Substitutions in a nanobody against an Oxalobacteraceae DUF2171 domain-containing protein

The target is a DUF2171 domain-containing protein from Oxalobacteraceae.

Target sequence: MIDYSKGRYIVKTLDGGYIGQIDEDEFVRNGVSLFYRIDGDEFYEAGGRLIGHIKDAVVRTSSGEAKFTIEAE

Starting nanobody (VHH), numbered sequentially along the chain: QVQLQESGGGSVQPGGSLTLSCAASGYESYIAQTGWFRQAPGKENEGVAAIFRKGRAPTYADSVKGRFTISRDNAKDTVYLRMNSLKPEDTAIYYCASYVLGKRNRPLLKYWGQGTQVTVSS

Predicted structure:
Amino acid sequence: MIDYSKGRYIVKTLDGGYIGQIDEDEFVRNGVSLFYRIDGDEFYEAGGRLIGHIKDAVVRTSSGEAKFTIEAE
Amino acid sequence: QVQLQESGGGSVQPGGSLTLSCAASGYESYIAQTGWFRQAPGKENEGVAAIFRKGRAPTYADSVKGRFTISRDNAKDTVYLRMNSLKPEDTAIYYCASYVLGKRNRPLLKYWGQGTQVTVSS
Repeated sequence: MIDYSKGRYIVKTLDGGYIGQIDEDEFVRNGVSLFYRIDGDEFYEAGGRLIGHIKDAVVRTSSGEAKFTIEAE
Repeated sequence: QVQLQESGGGSVQPGGSLTLSCAASGYESYIAQTGWFRQAPGKENEGVAAIFRKGRAPTYADSVKGRFTISRDNAKDTVYLRMNSLKPEDTAIYYCASYVLGKRNRPLLKYWGQGTQVTVSS
């Protein structure tokens, strides 16, 4: 399992829209704002709600919907 | 429960400088980052600068790059925004905000200060 908190990554929507950056910690940021948090393979929104799990560089909800991709920077 | 107190606002002429302070209190919290935001009359809130818990370089809005510097004094639990070369368009209420990881379920909570006015006019 890749630890995405240990590198530099870009989080995007499936159609390539920029969401934010992971940069050597557990947070997904866009500019001065913090939007998501990673804990192991779990991907959380700011309010603490689990969005889904990271598998093969894709964040998927419990229903299997792909929400985001995570790409090396 | 993090409490944030801003200070250092005031009036200056264009080209002037001010330094804002954001003092944090509350010791049961993990502060992931602290930032400055501003709101001018009739405009939406704008993120200005952020400083992070880990040792990455701060982030700035394009409109303030090269003029504003964010820094932190961990001994005083205080974050600073040094604002140089101020312009009338920098006039706003400036708020500091901290993103804090809560306990249980790890919600990412955002706490705001009360704001400090910065006015840049002739």

Every structure and binding outcome described here is computed rather than measured.

(1) In terms of binding the target, T59F with R106T is predicted to leave the binder about on par with the starting design, which remains the reference (the best design so far). The start has no reliably modelled placement on the target, so its contacts are unknown. In the candidate, F59 in CDR2 rests against target loop residues G31 and V32, while T106 in CDR3 finds no lasting partner.

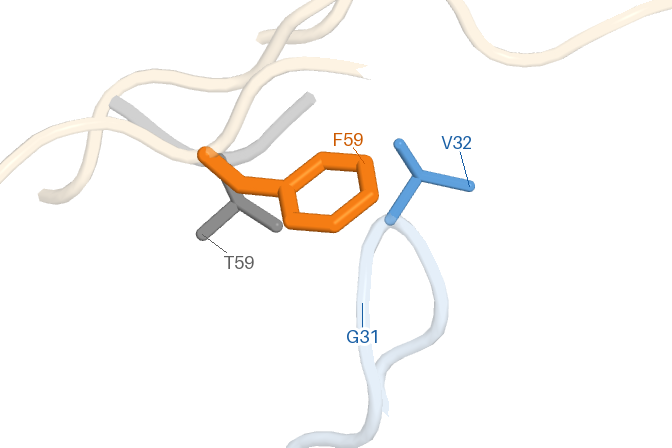
T59F beside target G31 and V32, with the old side chain in gray, the new one in orange and target residues in blue. Throughout, dashed lines are the polar contacts of just the one model drawn; a bond that most other predictions lack is treated as absent in the text.

(2) If the binder is edited by A32M in CDR1 and L101Y in CDR3, it is expected to bind about as strongly as before. Both side chains grow, but neither the candidate nor the reference settles into a dependable orientation, leaving no contacts to interpret. The pair is not kept.

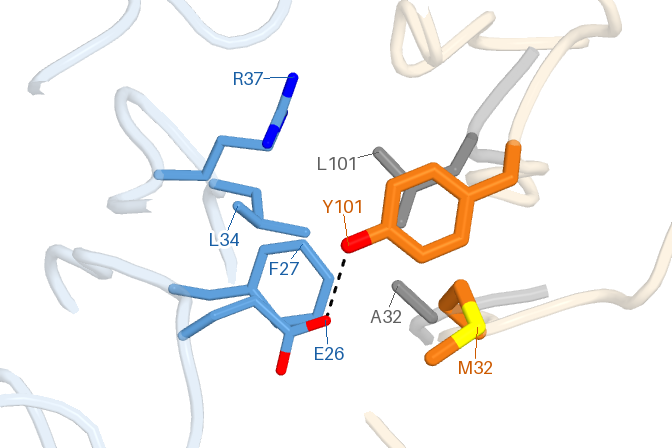
A32M and L101Y with target E26, F27, L34 and R37.

(3) The candidate with F52K in CDR2 and L108A in CDR3, modelled against the target, shows essentially no change in affinity. An aromatic ring gives way to a flexible cation, and a leucine shrinks to a methyl group. The binding mode stays unresolved, so contacts cannot explain the result, and the start remains the reference.

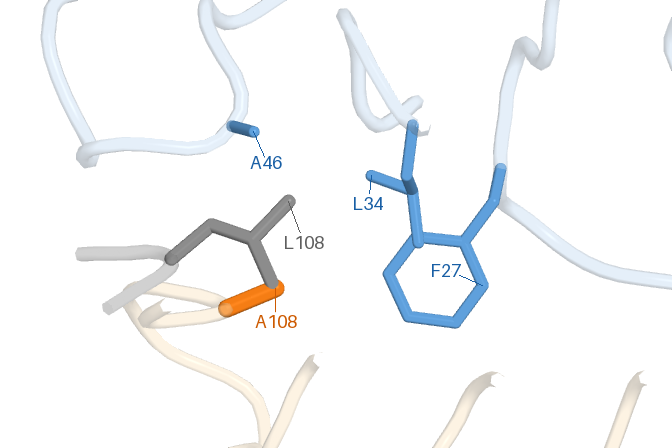
L108A with target F27, L34 and A46.

(4) In comparison to the reference, the binder carrying A32V and Q33D shows a predicted gain in affinity. The complex now has a defined arrangement, with both CDR1 residues facing target strands. Binder V32 lies against the ring of target F27, and binder D33 forms a salt bridge with target R29. Valine offers more nonpolar surface than alanine, and aspartate supplies a charge that glutamine lacks, so either or both may contribute. This candidate becomes the reference.

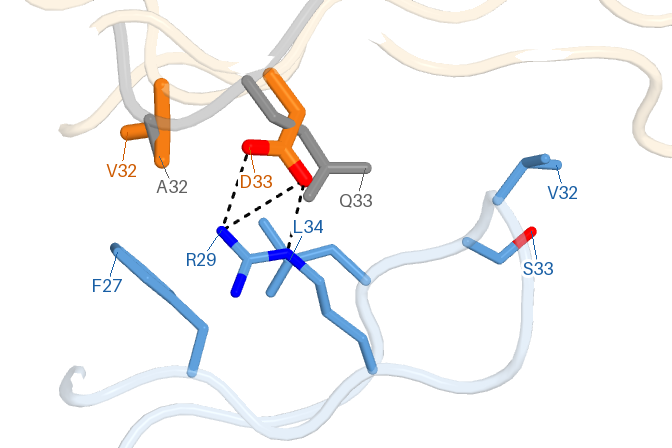
A32V and Q33D with target F27, R29, V32, S33 and L34.

(5) Introducing D33G into the binder greatly decreases its predicted affinity. Glycine removes the carboxylate that pairs with target R29, and the binder can no longer be placed with confidence, although it still has V32. Aspartate therefore appears important here, probably through its salt bridge, though the added flexibility of glycine could also unsettle CDR1. D33 is retained.

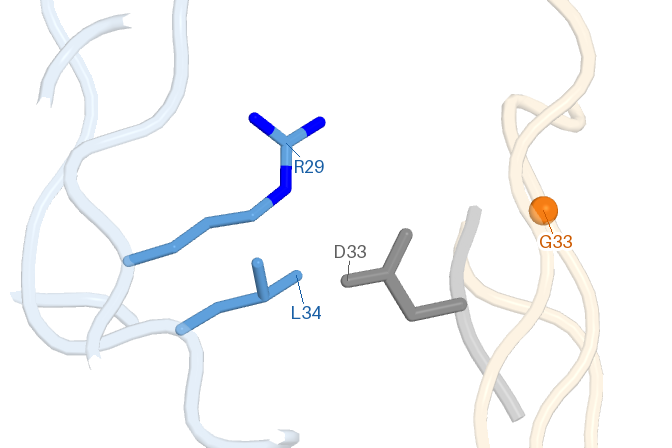
D33G with target R29 and L34.

(6) The Y99W substitution in CDR3 is predicted to help binding. Like the tyrosine, the tryptophan lies against target strand residues S33 and L34 and hydrogen-bonds to the L34 backbone. Elsewhere, binder V32 gains contact with target L34, while binder L108 loses contact with target A46. Since position 99 keeps the same partners, the benefit may come from the larger indole ring covering the strand more fully. W99 is carried forward.

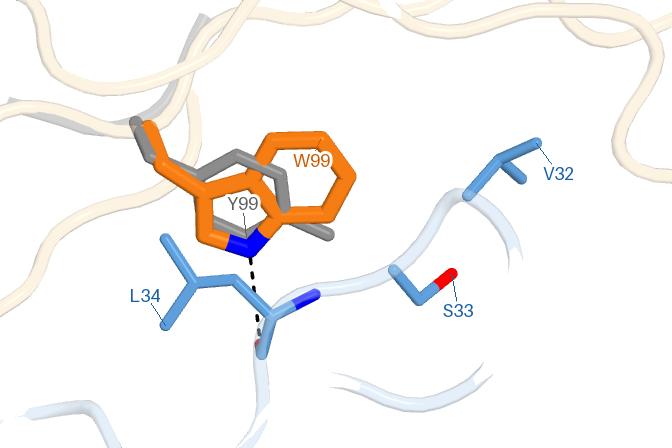
Y99W with target V32, S33 and L34.

(7) In terms of binding, L101K in CDR3 is expected to leave the binder roughly level with the reference. The leucine touches target F27, whereas the lysine has no consistent partner. Binder W99 exchanges target S33 for A46, and binder V32 and D33 both lose contact with target L34. These shifts appear tolerable, suggesting that the contact between leucine and F27 is dispensable. The reference keeps L101.

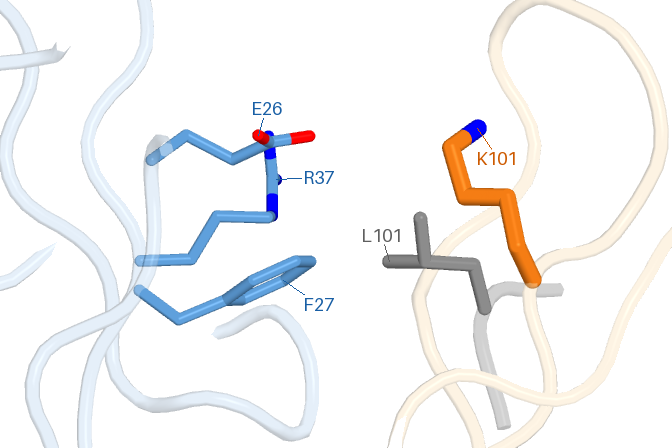
L101K with target E26, F27 and R37.

(8) If the binder receives F52V and N105P, it is predicted to bind about as strongly as the reference. F52 lies against target R29, which the shorter valine only grazes. In CDR3, a backbone hydrogen bond from N105 to target R37 gives way to contact between proline and target G48, and binder L108 regains target A46. Gains and losses may offset one another, or each may matter little. Neither substitution is adopted.

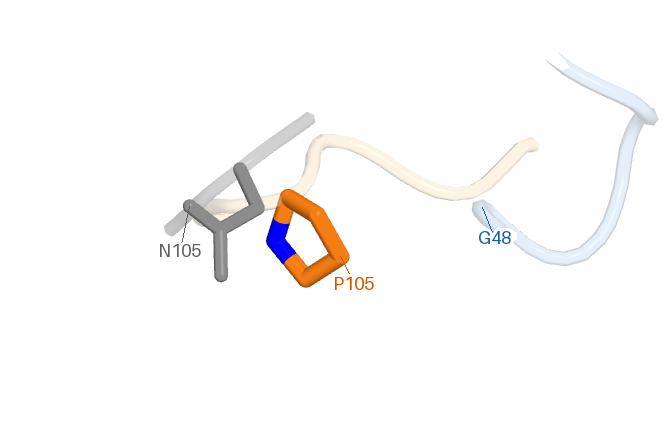
N105P with target G48.

(9) Candidate F52R, modelled against the target, shows a large gain in affinity. The arginine preserves the contact that phenylalanine makes with target R29 and also reaches an acidic patch, lying against target D23, hydrogen-bonding to its backbone and forming salt bridges with D23 and D25. These interactions plausibly outweigh the cost of a positive charge near R29, especially as binder R56 is no longer close to that residue. In CDR3, R106 gains contact with target R37, W99 loses its hydrogen bond to target L34, and L108 settles against target A46, moving its backbone hydrogen bond there from G47. The lysine of candidate 3 brings no such gain, but it comes with L108A and lacks the later substitutions, so charge and shape cannot be separated. F52R enters the reference.

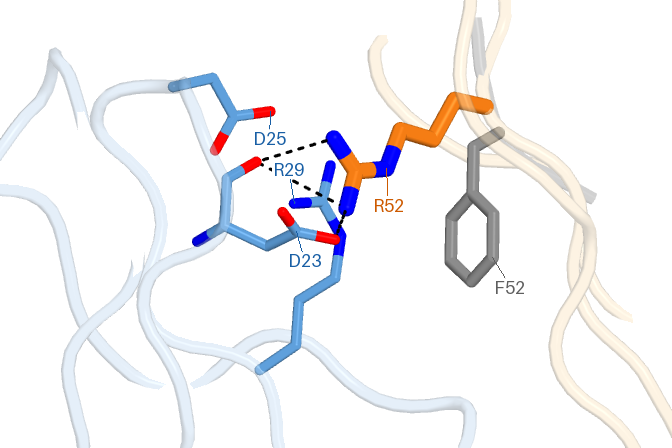
F52R with target D23, D25 and R29.

(10) Compared with the reference, the binder carrying R56G in CDR2 and K110I in CDR3 shows a large loss of predicted affinity. In the reference, R56 forms a salt bridge with target D23 and leans on target E24, despite the like charge of target R8 nearby, while K110 only brushes target S33. The candidate has no well-defined binding mode. Losing R56 is the likelier cause, given its closer engagement, but K110I may contribute. Both substitutions are discarded.

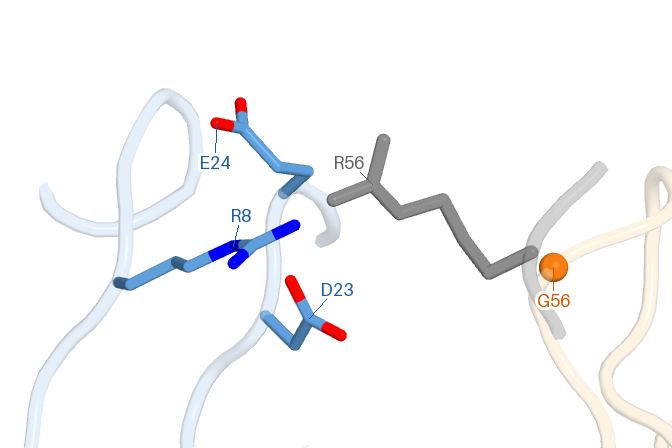
R56G, laid onto the earlier design's pose, with target R8, D23 and E24.

(11) Introducing R56H and K110Q sharply decreases the computed affinity. Again no trustworthy placement emerges. Histidine is shorter than arginine and mostly uncharged at neutral pH, so it is unlikely to reproduce the salt bridge with target D23. Keeping position 110 polar does not rescue the candidate, although a positive charge is still removed there too. The reference is unchanged.

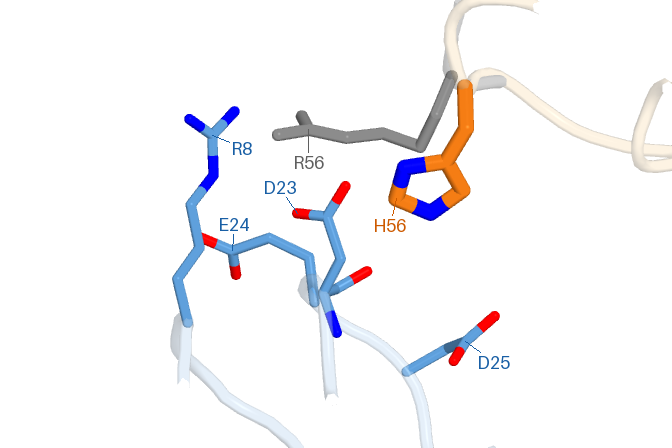
R56H, laid onto the earlier design's pose, with target R8, D23, E24 and D25.

(12) The E28T substitution in CDR1 is predicted to be about neutral for binding. Neither glutamate nor threonine engages the target in any sustained way, which probably explains why removing the charge and shortening the side chain matter so little. E28 stays.

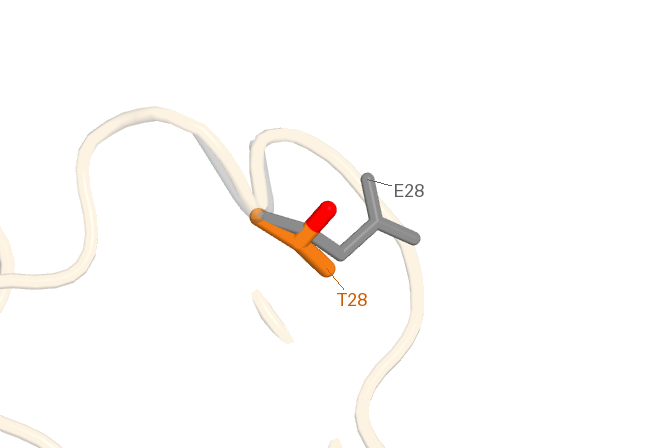
E28T, with no target residue close enough to be drawn.

(13) In terms of predicted binding, R56H with L108F makes the binder far inferior to the reference. L108 sits among target F27, L34 and A46, and its backbone hydrogen-bonds to that of A46, whereas the candidate cannot be positioned reliably. A rigid phenyl ring might crowd this nonpolar site, but R56H alone could account for the result. Candidates 10, 11 and 13 all lose R56 and all fare badly, which implicates that arginine without isolating it. The pair is rejected.

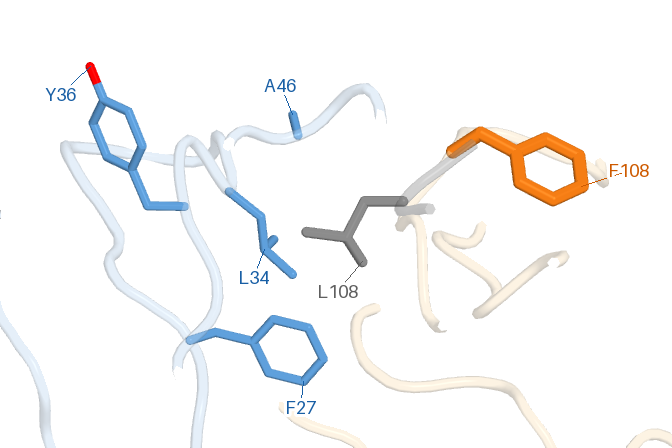
L108F with target F27, L34, Y36 and A46.

(14) If the binder is edited by V32I and G55D, it is expected to bind much less strongly. Isoleucine meets target F27 and L34 just as valine does, and position 55 in CDR2 has no stable target contact as either residue. However, binder R52 no longer lies snugly against target D23 and R29, and binder D33 loses target L34. New hydrogen bonds from binder K54 and W99 to the backbones of target E24 and V32, respectively, and contact between binder N105 and target R37 apparently do not compensate. The added methyl group may shift the interface, or the aspartate may disturb a loop that faces acidic target residues. Neither is kept.

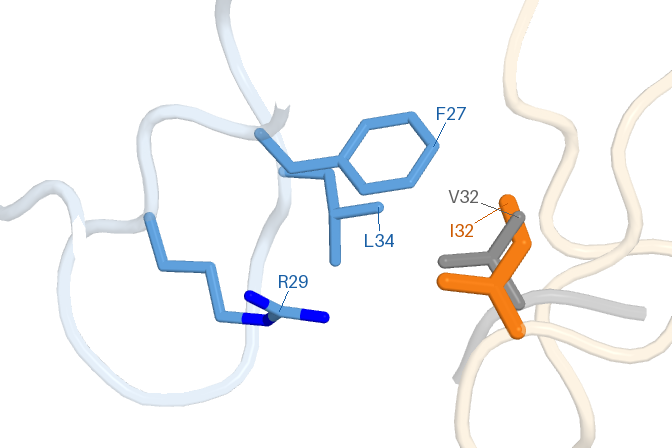
V32I with target F27, R29 and L34.

(15) The candidate with K103R and P107I, both in CDR3, shows a gain in affinity when modelled against the target. Position 103 has no persistent partner before or after. P107 touches target G47, and isoleucine extends this contact to G48, where the absence of side chains allows a close approach. Binder R106 trades packing against target R37 for a salt bridge with target E26, binder L101 moves from target F27 to R37, and the backbone hydrogen bond of binder L108 returns from target A46 to G47. The contacts point toward P107I and a resettled loop, but K103R cannot be excluded. Both are carried forward.

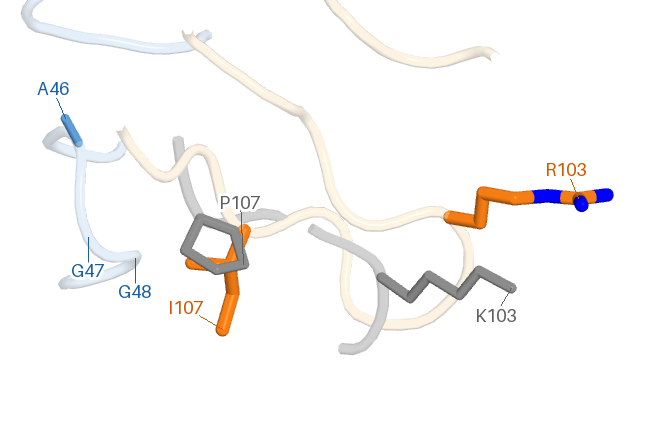
K103R and P107I with target A46, G47 and G48.

(16) Relative to the reference, the binder carrying V32A and D33Y shows a large predicted loss of affinity. Alanine still touches target F27 but no longer reaches L34. Tyrosine lies against target F27, R29 and L34 and hydrogen-bonds to the backbone of target V32, yet cannot replace the salt bridge to R29. In CDR2, R56 loses its salt bridge with target D23, R52 its close packing against D23, and A50 its contact with target V32. Binder T59 gains a hydrogen bond to target R29, and binder R106 a salt bridge with target D39. Read with candidate 5, this suggests that extra contact does not make up for the charge at position 33, though V32A may share responsibility. The reference stands.

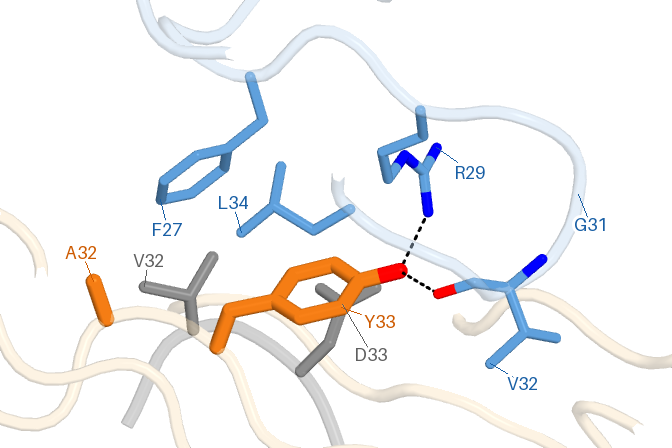
V32A and D33Y with target F27, R29, G31, V32 and L34.

(17) Introducing R53T into CDR2 leaves the predicted affinity about unchanged. Neither side chain holds a contact with the target. Binder L108 gains target A46 and binder R52 loses its packing against target D23, with little apparent net effect. Unlike its neighbour R52, this arginine seems to add little. The substitution is not adopted.

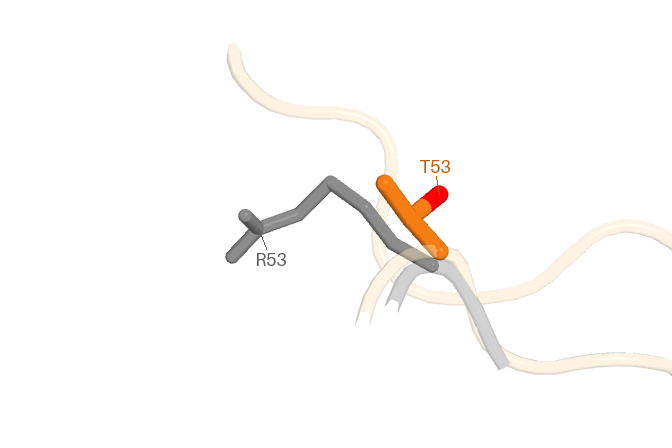
R53T, with no target residue near enough to be drawn.

The best design overall is candidate 15, which carries A32V, Q33D, F52R, Y99W, K103R and P107I. It is predicted to bind far better than the start, and its interface is modelled with confidence.

Final sequence: QVQLQESGGGSVQPGGSLTLSCAASGYESYIVDTGWFRQAPGKENEGVAAIRRKGRAPTYADSVKGRFTISRDNAKDTVYLRMNSLKPEDTAIYYCASWVLGRRNRILLKYWGQGTQVTVSS

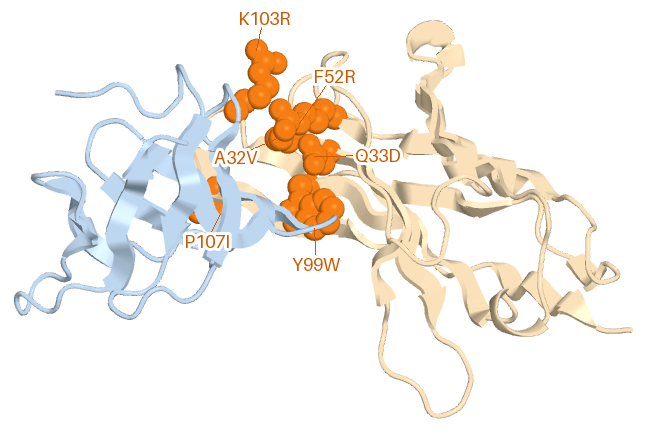
The whole final complex, with the target in pale blue, the binder in pale orange and side chains that differ from the start as orange spheres.

Against this target, the predictions favor locally matched charges: aspartate at binder position 33 facing target R29, and arginines at 52 and 56 facing target D23. Single substitutions support the choices at 33 and 52, while the case for 56 rests on paired ones. They also favor nonpolar cover for the target strands, with valine at binder position 32 and leucine at 108 against F27 and L34, and tryptophan at 99 over S33 and L34, although only the tryptophan is tested alone. Isoleucine at 107 appears to suit the target's G47 and G48 loop. Around these, binder R106 pairs with target E26, and binder A50 and framework F37 cover target V32.

Binder positions 28, 53 and 101 tolerate the substitutions tried, without predicted benefit. The predictions disfavor removing the charge at 33 or 56, and they suggest caution over larger side chains at 32 or 108 and an acidic residue at 55, each seen in a pair with much weaker computed binding.